# Changes to a minibinder against a BamE domain protein

The target was the outer membrane protein assembly factor BamE domain-containing protein from Oxalobacteraceae.

Target sequence: MIKLTPLIAALLLTACAMRTPPNPGDTQDVVQAKLGMPTAVYADGASRTLEYATGPMGQFTWMAHLGPDGRLLSYEQVLTSEKFATIKIDRATKDQVLRTIGRPAERSQVAMKNYEVWSYRYKEAGVWNSLMHVHFDGQGVVRQMMNAPDPMYEPRDRFGF

Starting binder sequence: MKPLSFKEYRKKSKDKRFIRKKDGYKYYYFLYKEYGDIEALKEAVEYKRAMIYLYLRYLKEVQ

Predicted complex (target, then binder):
Amino acid sequence: MIKLTPLIAALLLTACAMRTPPNPGDTQDVVQAKLGMPTAVYADGASRTLEYATGPMGQFTWMAHLGPDGRLLSYEQVLTSEKFATIKIDRATKDQVLRTIGRPAERSQVAMKNYEVWSYRYKEAGVWNSLMHVHFDGQGVVRQMMNAPDPMYEPRDRFGF
Amino acid sequence: MKPLSFKEYRKKSKDKRFIRKKDGYKYYYFLYKEYGDIEALKEAVEYKRAMIYLYLRYLKEVQ
């Protein structure tokens, strides 16, 4: 019979609370203590945005927005239809897309053109495994955004006639 | 009552499985049409076949 002391088990459970979301007003040090090292940092004057991506297969990216005083203003999941809709077609640049929804899961080049596509894995309507494809022209301006099923997670084929 | 034609069904269907195949078709056909991506046309055809399969199931259900 293995007996664990309640204090040791309680300490292990409280260590897992590092996954607790940060609160508005937290300093950057407190945010990073809760979430770990950001996967990217975007500076805008004295303000900062800390990106927390969930890996190349991940479908979630969180952004911690720090104000000029170094304190958390907001913490949000950015890979959503609502956030994608804020990207201005014909105006948004690659830098603006990075600052809004982070780095893509995949980057690809359009054959025979100098255009680039950034593909973002996400849960469409919270349930569907989808890609959002952001298409840039040769000057790095967004010209098209289209969603499609994510072939990595969708059943490969149910086609029949 | 009369079943919808495929053209009407494509516009009006609320079946999520169908809508997702339609979204796939639209994207890969866009890649073919706008960028000349021949391999994307192959994907678009597979999505179109899935749309037709789901339409045929709809026809059976309205019988």

Every structure and binding effect described here was predicted by computation, and none was measured.

## Candidate 1

K26P, R49K and I52V had a strongly negative predicted effect against the starting design, the first baseline. Binder Lys26 had only grazed target Met146, and the other two positions had no lasting contact, yet the candidate could not be placed reliably. Proline may have disrupted helix 2, although it was not tested alone.

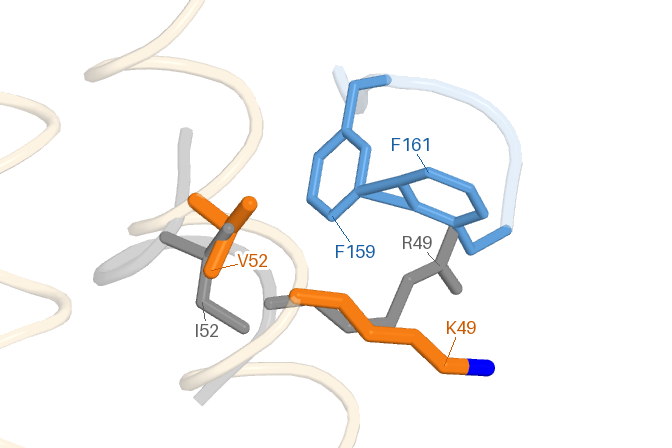
R49K and I52V near target Phe159 and Phe161, with old side chains gray, new ones orange and target residues blue. These views use one predicted model apiece and draw its polar contacts as dashes; the description keeps to bonds found in a majority of the models.

## Candidate 2

With R20V and I52V, the predicted effect was strongly negative, and no dependable binding geometry emerged. Binder Arg20, in helix 2, had formed salt bridges with target Glu124 and Glu154, lain against Trp128 and Pro149, and hydrogen-bonded to Ser130 and the Asn129 backbone. Short, uncharged valine probably could not sustain that network.

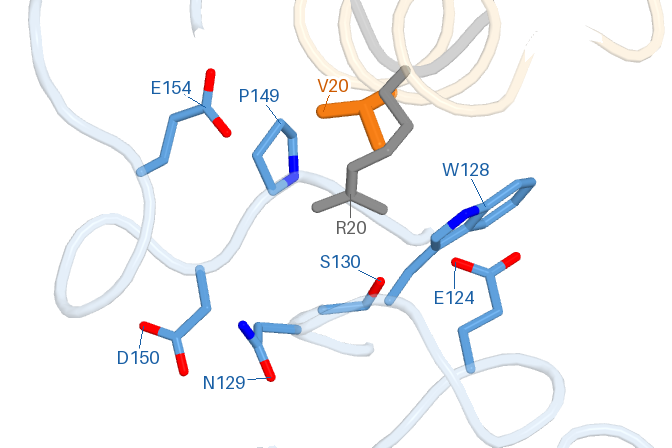
R20V among target Glu124, Trp128, Pro149 and Glu154.

## Candidate 3

Pairing R20M with Y27F gave a large negative predicted effect and left the binder's placement uncertain. Binder Tyr27, in helix 2, had rested on target His133, His135, Met146 and Ala148, hydrogen-bonding to His135. Phenylalanine lacks tyrosine's hydroxyl and methionine lacks arginine's charge, so either loss could have mattered.

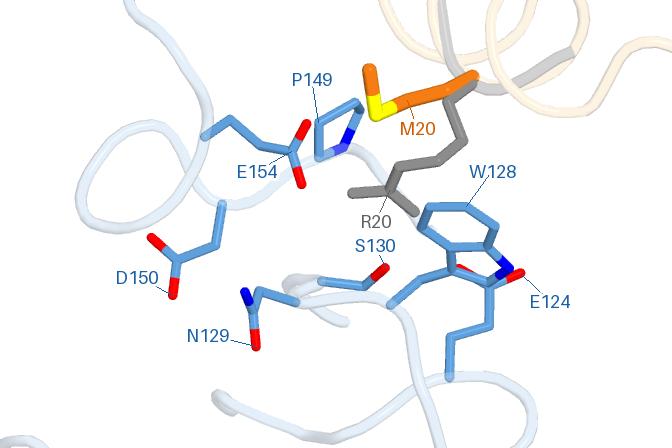
R20M overlaid on the baseline pose, near target Glu124, Trp128 and Glu154.

## Candidate 4

The predicted effect of K16R, K21H and K48M was positive, and this candidate became the baseline. In helix 2, binder His21 reached target Arg156 and Asp157 and hydrogen-bonded to the latter's backbone, where lysine had made no lasting contact. Binder Arg16 stayed against target Trp128, and position 48 remained outside the interface. The new hold on the target loop was a plausible cause, though no change was isolated.

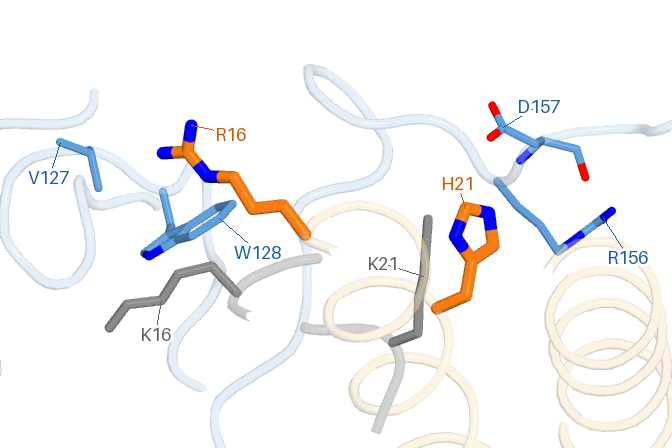
K21H and K16R with target Trp128, Arg156 and Asp157.

## Candidate 5

For R16L, Y27K and E43D, the predicted effect was strongly negative. No reliable complex was modelled. Lysine probably fitted poorly where the binder's Tyr27 ring had covered the target strands. The other changes also put contacts at risk: binder Arg16 had touched target Trp128, and binder Glu43 had paired with target Arg156.

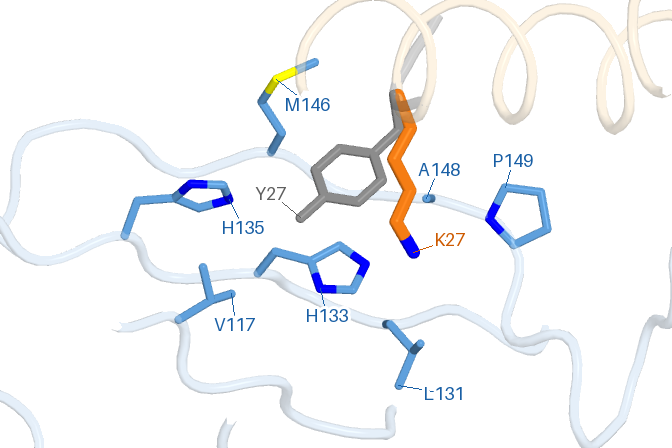
Y27K overlaid on the baseline pose, near target His133, His135 and Met146.

## Candidate 6

R16K, F30Y and L54H together had a roughly neutral predicted effect. Binder Lys16 still met target Trp128, and binder Tyr30 covered target Gln144 and Met146 as phenylalanine had, suggesting that either ring served. Binder position 54 lost its contact with target Phe159 at no evident net cost. The baseline stayed.

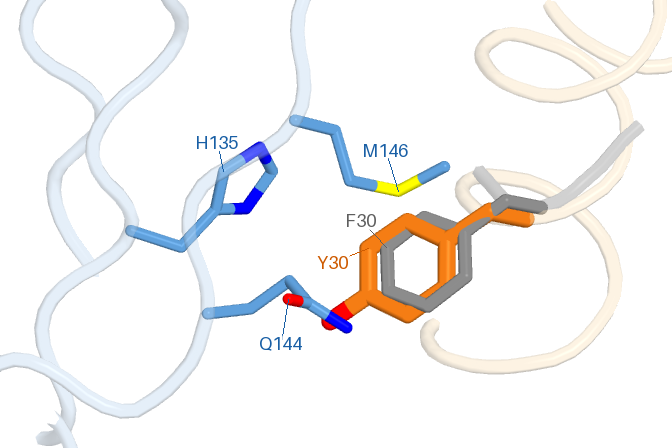
F30Y beside target His135, Gln144 and Met146.

## Candidate 7

Little predicted effect followed from R16Q, H21K and R49K, and they were not kept. Binder Gln16 stayed on target Trp128, but binder Lys21 lost the Asp157 backbone bond on the target, and position 49 left target Phe161. This cautioned against crediting His21 alone for the binder's earlier gain.

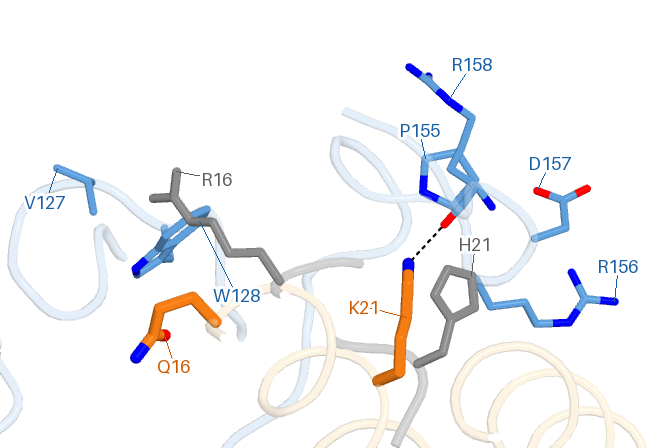
H21K and R16Q with target Trp128, Pro155, Arg156 and Asp157.

## Candidate 8

R20K with R49I produced a negative predicted effect. Despite retaining the charge, binder Lys20 kept only the contact with target Pro149, losing the salt bridges and hydrogen bonds. Arginine's reach and branched hydrogen-bonding tip therefore seemed important, although binder position 49 also lost target Phe161.

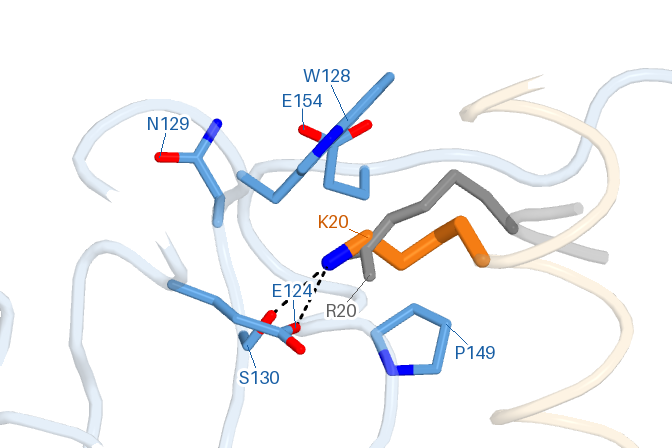
R20K among target Glu124, Ser130, Pro149 and Glu154.

## Candidate 9

The combination of G24P, L31E and Y47K was strongly negative in predicted effect, with no trustworthy placement. Binder Gly24 and Leu31 had lightly touched target Pro149 and His135, respectively, while binder Tyr47 had leaned on target Arg156. A proline within helix 2 and a lysine facing that arginine were both plausible liabilities.

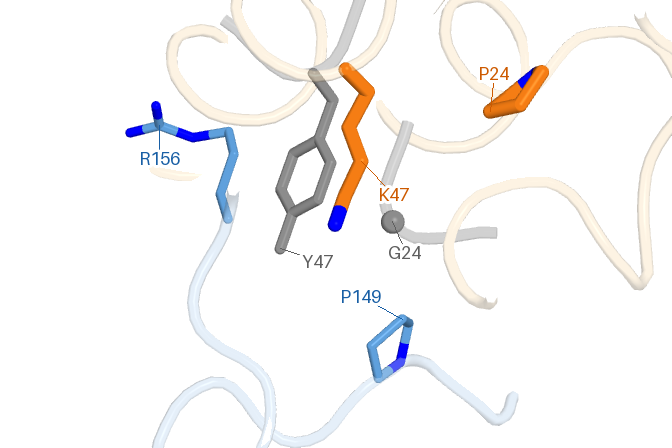
Y47K and G24P overlaid on the baseline pose, near target Pro149 and Arg156.

## Candidate 10

F30Y, E34A and E46D left predicted binding about level, so the baseline stood. Binder Tyr30 again covered target Gln144 and Met146, and binder Ala34 gave up only a marginal contact with target Lys113. In helix 3, binder Asp46 added a salt bridge to target Arg156 without an overall benefit.

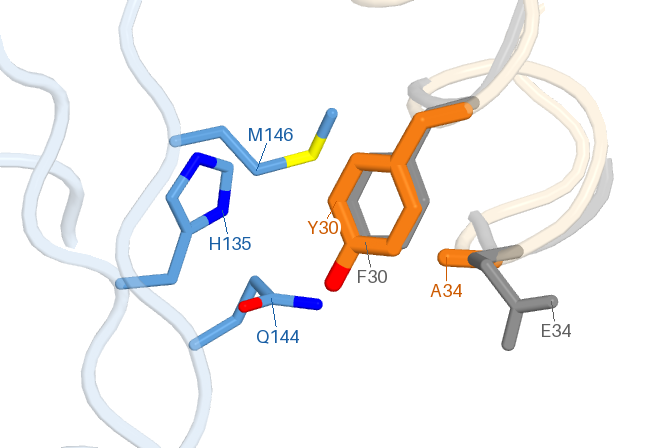
F30Y and E34A with target His135, Gln144 and Met146.

## Candidate 11

D23E and L54R had a positive predicted effect, and both entered the baseline. Binder Glu23 lay on target Pro149 as aspartate had. In helix 3, binder Arg54 traded leucine's contact with target Phe159 for a salt bridge with Asp157. Binder His21, Ala50 and Tyr53 also gained contacts with that aspartate. Closer engagement of this acidic residue may have helped, but the two changes were not separated.

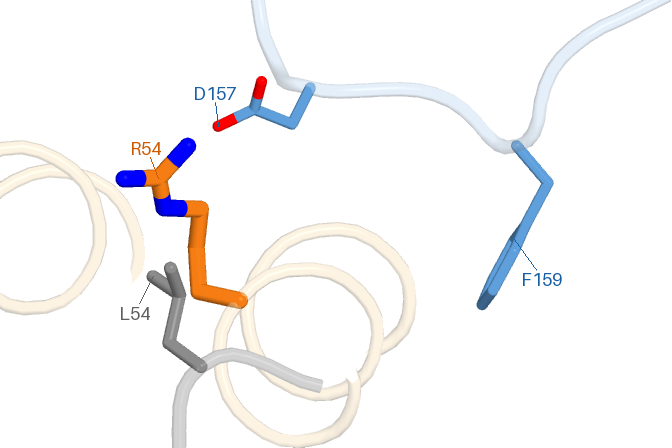
L54R beside target Asp157 and Phe159.

## Candidate 12

With Y35D and E43K came a large negative predicted effect, and the binder shifted. Its Tyr35, at the end of helix 2, had nestled among target Val110, Lys113, Tyr115 and His135, hydrogen-bonding to the histidine. Aspartate instead touched target Val110 and Met112 and bonded to the Ala111 and Met112 backbone. Reversing the charge at binder position 43 removed the salt bridge to target Arg156. Both losses probably contributed.

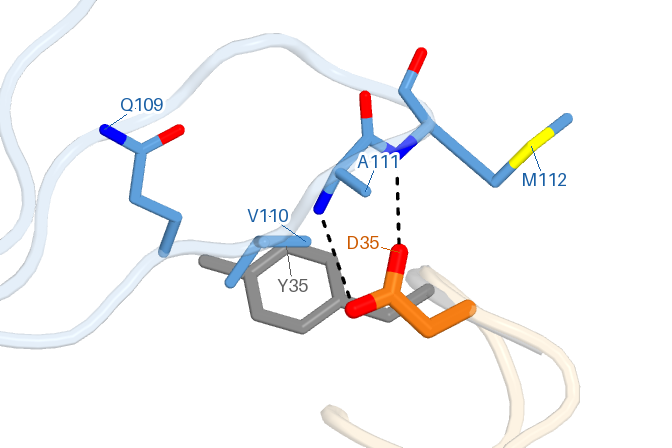
Y35D near target Val110, Ala111 and Met112, with the baseline binder overlaid on the candidate's pose.

## Candidate 13

The predicted effect of R17I and G36V was strongly negative, and the complex could not be modelled with confidence. Isoleucine could not replace the salt bridge from binder Arg17, in helix 2, to target Asp157. Binder Gly36 had only brushed target Met112, but valine may have strained the loop after helix 2.

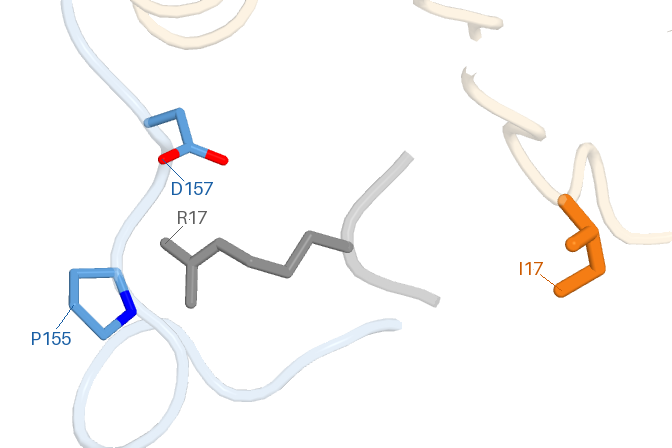
R17I overlaid on the baseline pose, near target Pro155 and Asp157.

## Candidate 14

Combining R17K and Y53K gave a negative predicted effect. Binder Lys17 scarcely reached target Asp157, losing the salt bridge. In helix 3, binder Tyr53 had lain along target Asp157, Arg158 and Phe159, whereas lysine only skimmed the loop. That loop appeared to prefer arginine's reach, a broad ring, or both.

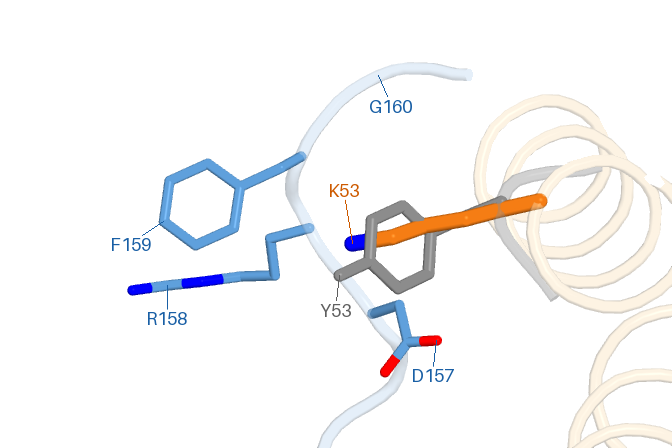
Y53K alongside target Asp157, Arg158, Phe159 and Gly160.

## Candidate 15

For R20I, L31I and R49K, the predicted effect was negative. Binder Ile20 touched target Trp128, Pro149 and Glu154 but made none of arginine's polar bonds. Position 31 stayed marginal, and binder Lys49 met target Phe159. New salt bridges from binder Arg16 and Arg17 to target Glu154 may have partly compensated.

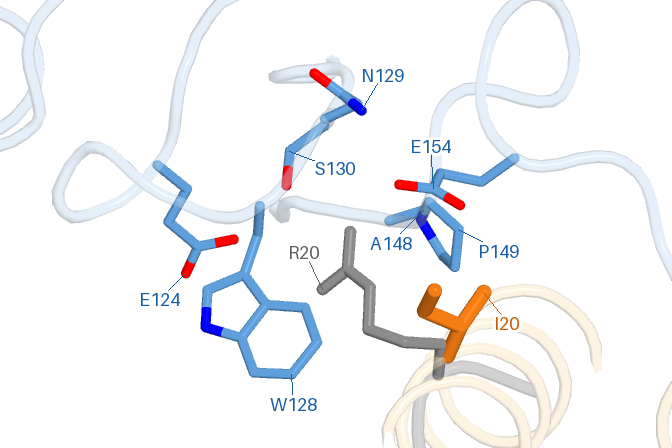
R20I among target Glu124, Trp128, Pro149 and Glu154.

## Candidate 16

K26R and A40G yielded a positive predicted effect and were carried into the baseline. Neither binder position, 26 in helix 2 or 40 in helix 3, held a consistent target contact before or after. The contacts did not explain the gain.

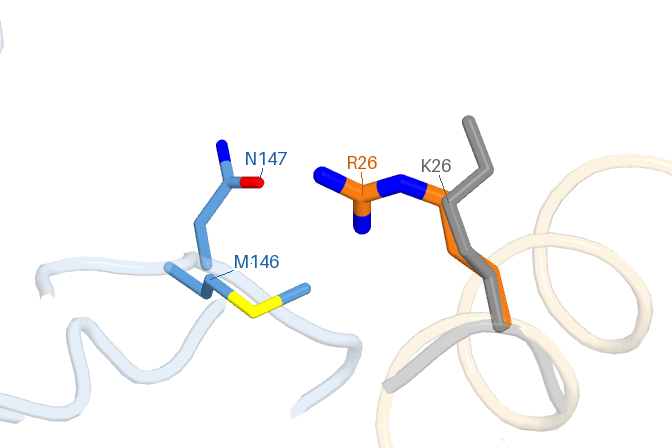
K26R with target Met146 and Asn147.

## Candidate 17

R20H, E46W and R49K had a strongly negative predicted effect. Binder His20 stayed against target Trp128 and Pro149 but lost the polar network, and binder Arg17 lost its salt bridge to target Asp157. Binder Trp46 engaged target Arg156 and Phe159, and binder Lys49 reached target Phe161, apparently without making up the deficit.

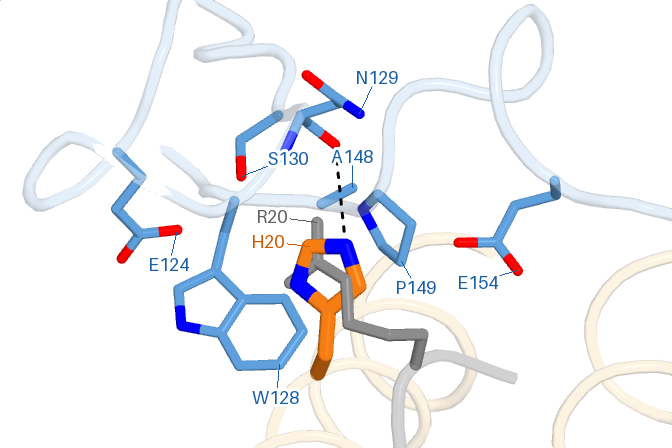
R20H among target Glu124, Trp128, Pro149 and Glu154.

## The final design and what the predictions favored

Candidate 16 was the best overall, with a large positive predicted effect relative to the start. It carried K16R, K21H, D23E, K26R, A40G, K48M and L54R.

Final binder sequence: MKPLSFKEYRKKSKDRRFIRHKEGYRYYYFLYKEYGDIEGLKEAVEYMRAMIYRYLRYLKEVQ

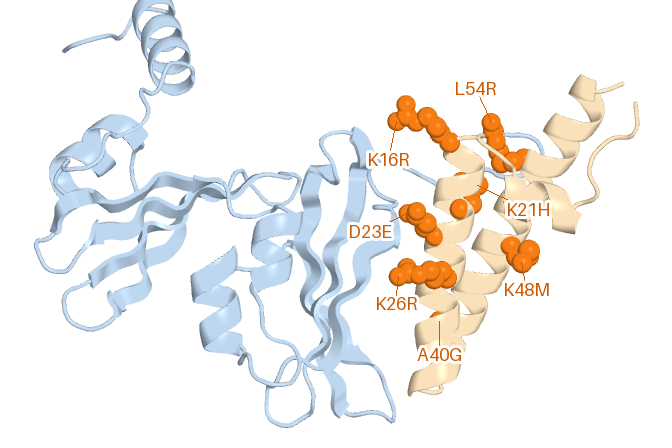
The final complex, with the target pale blue, the binder pale orange and side chains differing from the start as orange spheres.

The predictions favored a binder whose helix 2 set Arg20 between target Glu124 and Glu154 and laid aromatic rings across the target strands: tyrosine at 27 and 35, both hydrogen-bonded to target His135, and phenylalanine or tyrosine at 30. Every candidate replacing binder Arg20, Tyr27 or Tyr35 fared worse, though always with other changes present. Binder position 16 was more forgiving, meeting target Trp128 with lysine, arginine or glutamine.

Along the target loop from Arg156 to Phe159, the predictions favored complementary charges and a broad ring. Binder Arg17 and Arg54 paired with target Asp157, binder Glu43 paired with target Arg156, and binder Tyr53 lay alongside. Binder His21 added hydrogen bonds but appeared replaceable.

The predictions argued against prolines within helix 2, charged replacements for the interface tyrosines, lysines facing target Arg156, and treating lysine as equivalent to a salt-bridging arginine.